# A nanobody on the face of a globin

The surface we are looking at belongs to a globin from Planctomycetota. It is made of helices and neighbouring loops, rich in aromatic and aliphatic side chains, with a polar C-terminal tail at one edge. Our binder, a nanobody, covers it with its CDR loops and part of its framework.

The target sequence is: MLPLGQSDSTPTATIFQRLGGAEPFWRIARAFYGRIDKHTDLRPMFPADLEEPIRNQAEFLMQYFGGPQDYSNRKGHPRLRMRHAPYKIGVAERNWWMDTMRLALEDAAIPEPERGEMIKYFEHVATFLINTD

The starting binder is: QVQLQESGGGVVGPGGSLRLACAFSGRTISGYAMAWFRQTPGEERDFVAAISKSGSITSYGDFVEGRFTITRDNAKNTVNLQMNFLKPEDTADYYCAALDTKRLSIEIDYWGQGTQVTVSS

Co-folded model of the target and the binder:
């Protein structure tokens, strides 16, 4: 928080700022779900309409990496999350998810070092998708 | 209303310890993977630790270096972060997070409001 009436320092630039704003995050989400839409094994695990998942992912990643808080401002609305039948998510599904995300980052032309930093975060959270432990 | 609430933050000297707790209002933690993140002003949130739904898998950010331990107690409906050997660079707001393991999506379902940890220099 900047002091009242005074400003003499700038925080380290976030990934959101370094990538130039929101558009790259929308590119990532669209690329990810474009690949999901064609993925024979993963597609059944996602809802028929991918627009809400795309929005959710884009806004979540923007917020997590230092952008606007649109995701948090929406998060309490019950209809923003589609309920699915529980799927068994093991190592194979986790790895397919990670592979799809790596390709989406390439499709979205996310540069280094930002791509590597984002992959590090994804590696941690993707392991926690596993529900058969 | 469903909400995660952190507690246990405070001020401590270098080398000290704090134990953070996070409780779910209106839900059990039993269906969720749980995590802690931290954030300093103007920075991105940084991953601290996570624990699987069953508690059998844990993961820690590199900077933790064995100093923190995440645990869960489904009977008490809490997740905890024991922080030992605290350093000034550990000063941050610490956030609890819950991830629904029913779907193949990493979007965090619930965030807490945060609890401040300050390690005095």
């Amino acid at each position: 928080m900047l002091p009242l009436g005074q400003s003499d320092s700038t925080p380290t630039a976030t990934i959101f700022q370094r990538l130039g704003g929101a558009e790259p995050f929308w590119r990532i989400a669209r690329a990810f779900y474009g690949r999901i839409d064609k993925h024979t094994d993963l597609r059944p695990m996602f809802p028929a309409d991918l627009e809400e998942p795309i929005r959710n992912q884009a806004e979540f990643l923007m917020q997590y990496f230092g952008g606007p808080q649109d995701y948090s401002n929406r998060k309490g609305h019950p209809r923003l999350r589609m309920r699915h039948a529980p799927y068994k998510i093991g190592v194979a599904e986790r790895n397919w998810w990670m592979d799809t995300m790596r390709l989406a980052l390439e499709d979205a032309a996310i540069p280094e070092p930002e791509r590597g930093e984002m992959i590090k975060y994804f590696e941690h959270v993707a392991t926690f998708l596993i529900n058969t432990d | 209303q469903v909400q995660l609430q952190e507690s246990g933050g405070g001020v401590v000297g270098p080398g000290g310890s704090l134990r953070l707790a996070c409780a779910f209002s209106g839900r059990t933690i039993s269906g969720y993977a749980m995590a802690w993140f931290r954030q300093t002003p103007g920075e991105e949130r940084d991953f601290v630790a996570a624990i699987s739904k069953s508690g059998s898998i844990t993961s820690y950010g590199d900077f933790v270096e064995g100093r923190f331990t995440i645990t869960r107690d489904n009977a008490k409906n809490t997740v905890n972060l024991q922080m030992n050997f605290l350093k000034p660079e550990d000063t941050a707001d610490y956030y609890c997070a819950a991830l629904d393991t029913k779907r193949l999506s990493i979007e965090i379902d619930y965030w807490g409001q945060g609890t401040q940890v300050t390690v005095s220099s």

Residues are numbered sequentially along each chain, not by an antibody scheme. Every structure and binding effect I describe comes from computation, not experiment.

At the start, the binder's CDR3 sets Leu104 and Ile106 against hydrophobic target residues, including Trp97 and Leu129. In CDR2, Ser52, Ser54 and Ser56 hydrogen-bond to the target's last residue, Asp133. Each candidate is made from the best design so far, the baseline, and compared with it.

## CDR3 and the CDR2 serines

Here's my read on Lys102Asp + Arg103Leu: probably a loss in predicted affinity. Both CDR3 residues originally only graze the target. Asp102 now rests on the target's His84 and forms a backbone hydrogen bond with Ala85, while Leu103 lies against the target's Arg81 and Arg83. These added contacts don't explain the loss, and we keep the starting design.

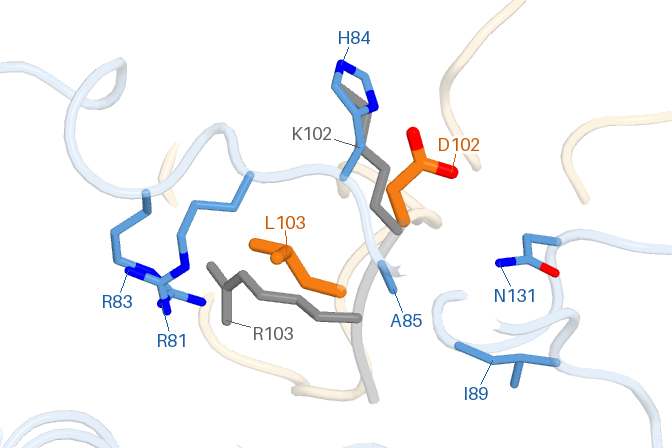
Lys102Asp + Arg103Leu, with old side chains in gray, new ones in orange and target residues, including Arg81, Arg83, His84 and Ala85, in blue. The close-ups each come from a single predicted structure, whose polar contacts are dashed; the text counts only contacts that most of the models share.

After Thr58Tyr + Ile106Tyr, the binder is predicted to hold on far more loosely than the baseline does. Thr58 in CDR2 hardly meets the target, but Ile106 nestles among its Trp97, Phe122, Val125 and Leu129. Tyrosine may be too bulky there, though no reliable pose emerges to check this, and either mutation could be responsible.

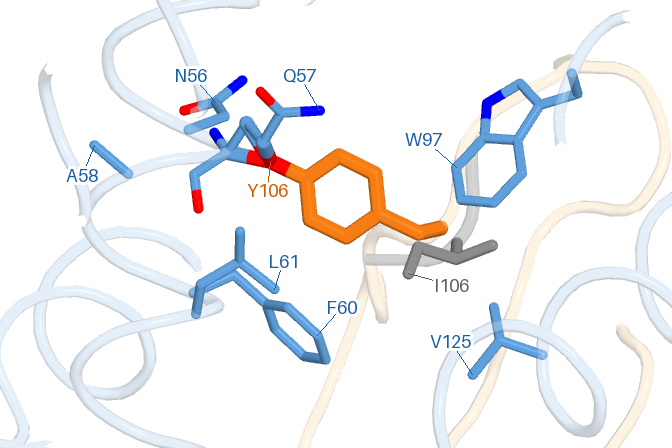
Ile106Tyr with target residues including Phe60, Leu61, Trp97 and Val125.

The Ser56Gly + Arg103Lys candidate is computed to bind about as well as the baseline. Glycine gives up the hydrogen bond from Ser56 to the target's Asp133, and lysine skims the target's Ile89 and Leu129 just as arginine does. That hydrogen bond looks dispensable here, but with nothing gained, the baseline stands.

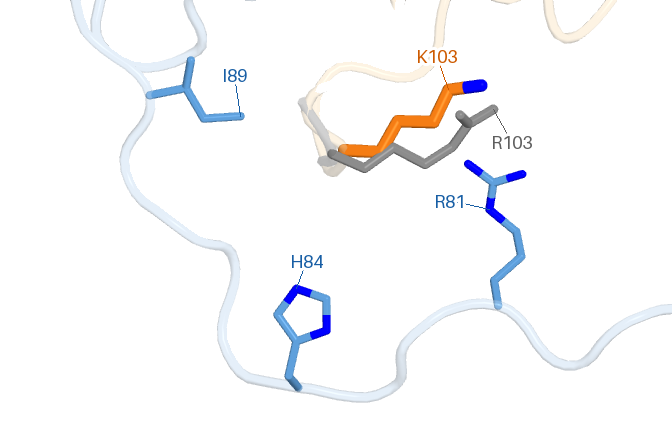
Arg103Lys with the target's Arg81, His84 and Ile89.

Against this target, Ser56Tyr + Ser59Pro is modelled as a far worse binder. In the baseline, these CDR2 serines hydrogen-bond to the target's Asp133 and His124 respectively, and Ser59 also touches Phe128. The candidate cannot be placed with confidence. Proline might distort the strand, or tyrosine might crowd the target's tail.

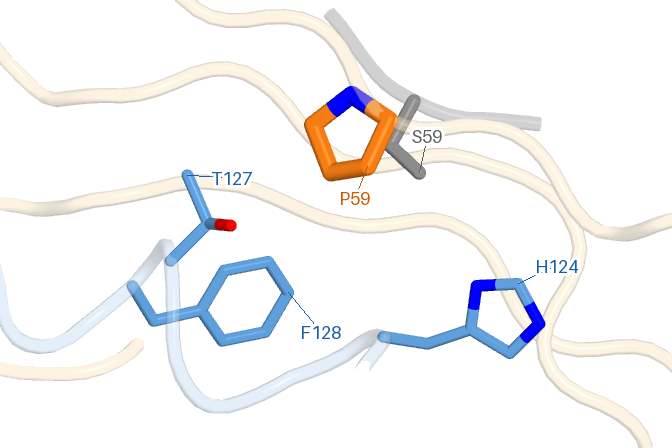
Ser59Pro with the target's His124, Thr127 and Phe128.

My note on Ile57Tyr + Asp109Glu is that it seems not to matter for predicted binding. In CDR2, position 57 trades the target's Phe128 and Asp133 for Thr127 and Ile130. In CDR3, Glu109 just reaches the target's Arg81, where aspartate has no stable partner. The binder's Ser52 also lets go of Phe128 and Asp133, so this edge appears to tolerate some rearrangement. Neither mutation is kept.

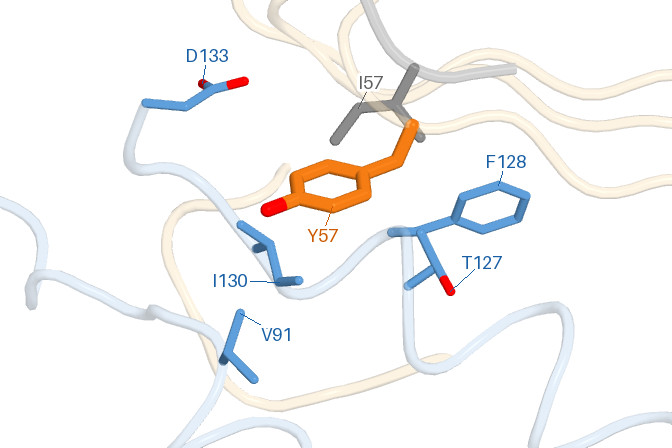
Ile57Tyr with target residues including Thr127, Phe128, Ile130 and Asp133.

## The hydrophobic patch and its rim

I read Leu104Asp + Tyr110Phe as a large loss in predicted affinity. Both sit in CDR3, where Tyr110 has no lasting contact, while Leu104 fits among the target's Met45, Phe46, Ile89, Trp97 and Leu129. Burying a carboxylate in such a greasy pocket is usually costly. That makes aspartate my suspect, although it isn't tested alone and there is no trustworthy pose.

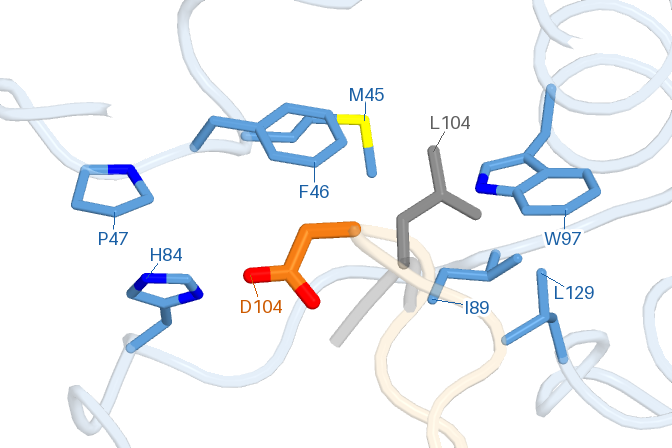
Leu104Asp laid onto the earlier design's pose, with target residues including Met45, Phe46, Ile89, Trp97 and Leu129.

With Thr101Val + Asp109Asn, the binder's expected grip is looser than the baseline's. Valine preserves this CDR3 position's backbone hydrogen bond to the target's Asn131 and adds packing against it, while position 109 still has no steady partner. The contacts offer no clear reason for the decline.

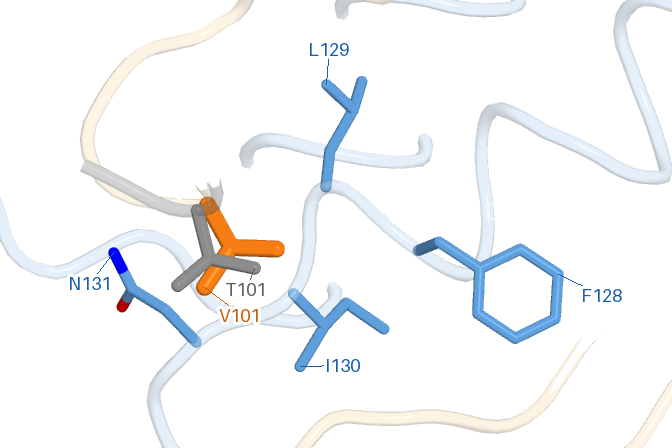
Thr101Val with the target's Phe128, Leu129, Ile130 and Asn131.

The Ser52Lys + Ile106Met candidate is predicted to be a far weaker binder. It replaces both the small serine that meets the target's Phe128 and Asp133 and the branched isoleucine in the hydrophobic patch. Longer, more flexible side chains may fit poorly at either site, but without a dependable pose that remains a guess.

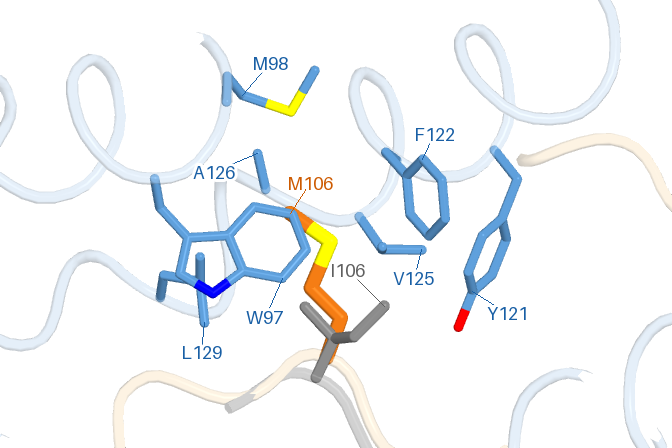
Ile106Met with target residues including Trp97, Phe122, Val125 and Leu129.

## The target's tail and the CDR3 contacts

Toward this target, Ser54Gly + Lys102Arg is modelled as a better binder than the baseline. Gly54 bonds to the target's Asp133 through its backbone, replacing the serine's hydrogen bond, and the binder's Ser56 adds a backbone bond and packing there. Arg102 settles against the target's Met82 and Pro86, where lysine makes only glancing contact. Glycine may let CDR2 turn more closely around the tail, or arginine's broad end may pack better. I can't separate the two, and both go into the new baseline.

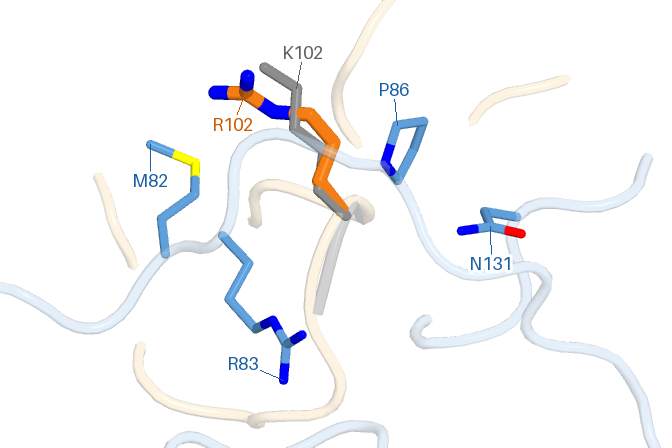
Lys102Arg with the target's Met82, Arg83, Pro86 and Asn131.

My comment on Ser52Asp + Ile106Leu is that it seems to hurt predicted binding badly. Asp52 still touches the target's Phe128, but the hydrogen bonds from binder positions 52, 54 and 56 to Asp133 disappear, plausibly because the carboxylates repel. Leu106 retains isoleucine's partners and adds the target's Ala126. The visible damage is in CDR2, though leucine's different shape could contribute.

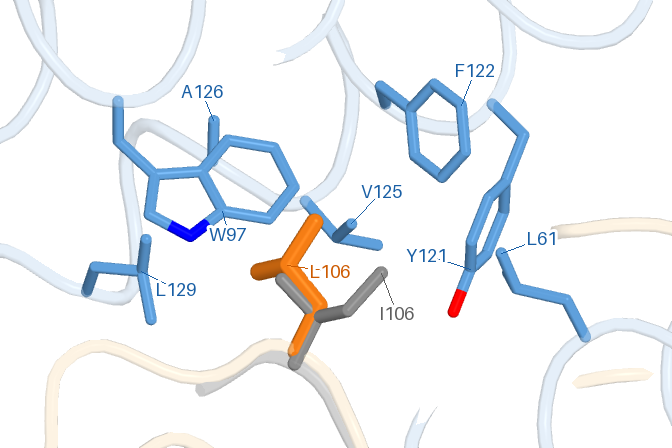
Ile106Leu with target residues including Trp97, Phe122, Val125, Ala126 and Leu129.

For Asp100Pro + Ile108Tyr, my read is a probable large drop in computed affinity. Proline loses aspartate's faint contact with the target's Met82. Tyr108, like isoleucine, leans on the target's Phe60 and bonds through its backbone to Tyr71. Farther off, the binder's framework Arg45 loses its backbone bond to the target's Tyr64. These modest changes hardly explain so large a drop, although strain in CDR3 might.

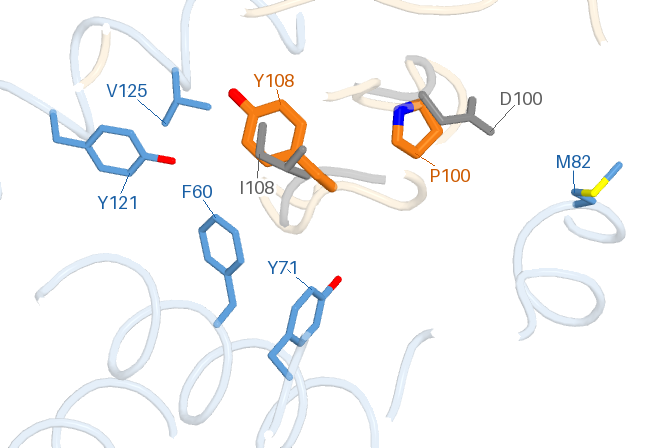
Asp100Pro + Ile108Tyr with target residues including Phe60, Tyr71 and Met82.

## The pocket by Trp97 and the polar edge

After Arg103Lys + Leu104Phe, the binder is expected to hold the target more tightly than the baseline does. Lysine drops the contact that Arg103 has by now made with the target's Met82. Phe104 keeps leucine's partners, Phe46, Ile89, Trp97 and Leu129, and also reaches Leu42, Met45 and Glu93. The binder's Lys53 gains a hydrogen bond to the backbone of the target's Asn131. A fuller pocket is my likeliest explanation, since Arg103Lys also appears in an earlier, neutral pair, but phenylalanine is not tested alone. Both mutations are carried forward.

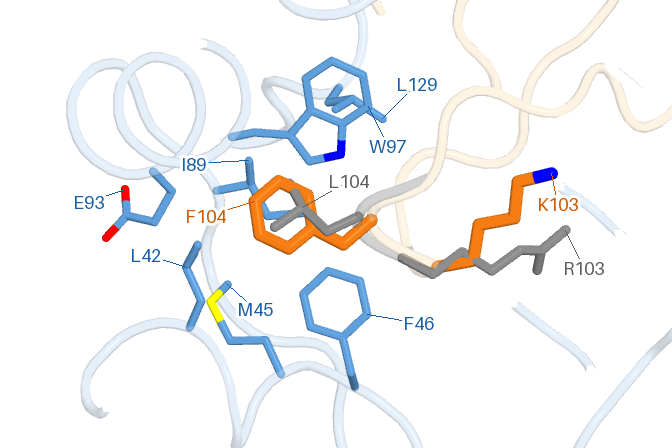
Arg103Lys + Leu104Phe with target residues including Leu42, Met45, Phe46, Glu93 and Trp97.

The Lys53Arg + Phe104Arg candidate comes out as a far weaker binder in the prediction. In CDR2, Arg53 keeps lysine's contacts with the target's Asn131. Arg104 bonds to the backbone of the target's Met45 and lies along Met45, Tyr87 and Ile89, losing Leu42, Phe46, Glu93, Trp97 and Leu129. As with aspartate, a charge appears ill suited to this pocket.

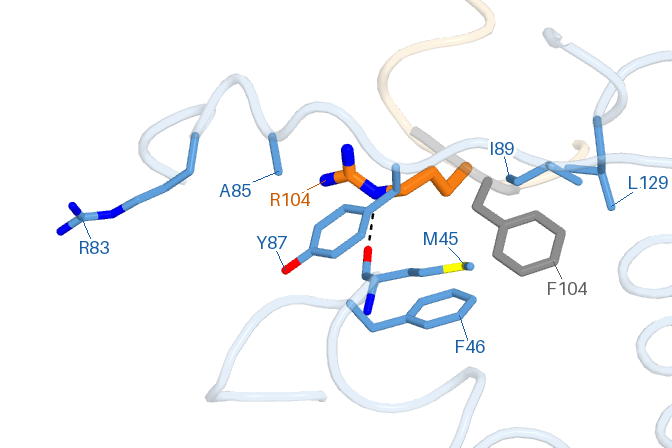
Phe104Arg with target residues including Met45, Phe46, Tyr87 and Ile89.

For this globin, Ser52Ile + Lys103Gln is computed to be a far worse binder than the baseline. Gln103 finds a hydrogen bond to the backbone of the target's Arg81, which lysine lacks. But Ile52 leaves the target's Phe128 and Asp133 for Thr127 and Ile130, and the binder's Lys53, Gly54 and Ser56 lose hydrogen bonds to the tail. I infer that a larger residue at 52 disturbs the whole turn.

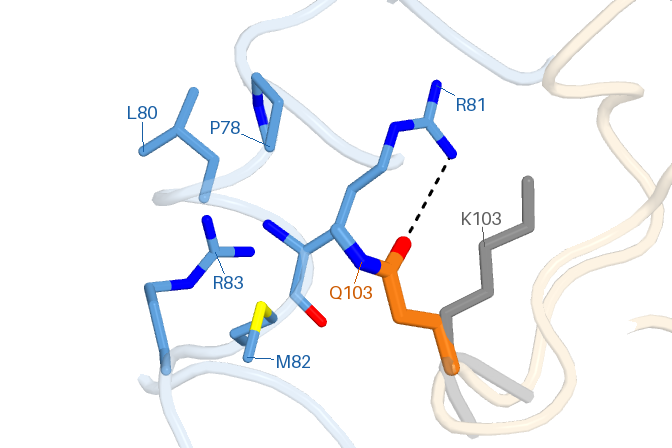
Lys103Gln with target residues including Arg81, Met82 and Arg83.

My note beside Gly55Thr + Arg102Glu is that it seems to hurt modelled binding. Arg102 has no persistent contact in this baseline, whereas Glu102 touches the target's Pro86. Position 55 only brushes Asp133 either way, yet the binder's Lys53 and Ser56 lose hydrogen bonds to the target's Asn131 and Asp133. The CDR2 turn may need glycine's flexibility, though the charge reversal could also matter. The baseline stays.

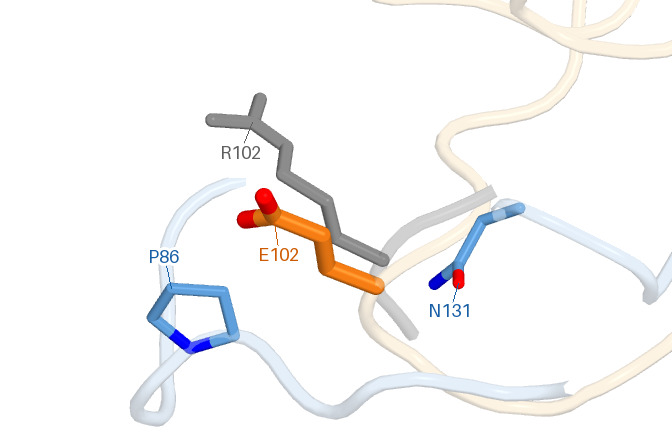
Arg102Glu with the target's Pro86 and Asn131.

## The whole interface

The best design carries Ser54Gly + Lys102Arg + Arg103Lys + Leu104Phe. It is predicted to bind far better than the start, with a confidently modelled interface.

Its sequence is: QVQLQESGGGVVGPGGSLRLACAFSGRTISGYAMAWFRQTPGEERDFVAAISKGGSITSYGDFVEGRFTITRDNAKNTVNLQMNFLKPEDTADYYCAALDTRKFSIEIDYWGQGTQVTVSS

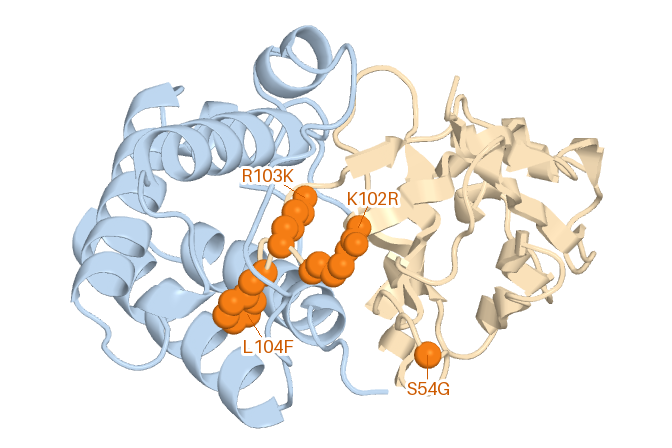
The final complex, with the target in pale blue, the binder in pale orange and side chains that differ from the start as orange spheres.

So what does this globin want? The predictions favor a hydrophobic anchor in CDR3, with phenylalanine at 104 filling the pocket by the target's Phe46 and Trp97, and isoleucine at 106 beside it. Every candidate with a charge at 104 or a replacement at 106 fares far worse, although each carries a second mutation.

In CDR2, they favor small residues around the target's Asp133: serine at 52 and glycine at 54 and 55. Candidates with charged or bulkier residues at 52 all do badly, as do those with proline at 59 or 100. Positions 57 and 103 appear more forgiving.

The favored design also retains Glu107 and Ile108 against the target's Phe60, along with framework contacts that no mutation tests, including Phe37 on the target's Tyr64 and Tyr121 and a salt bridge from Asp62 to its Lys120. Extra contacts at the rim are no assurance of a gain. The predictions favor filling the pocket with a nonpolar ring while keeping CDR2 close around the tail.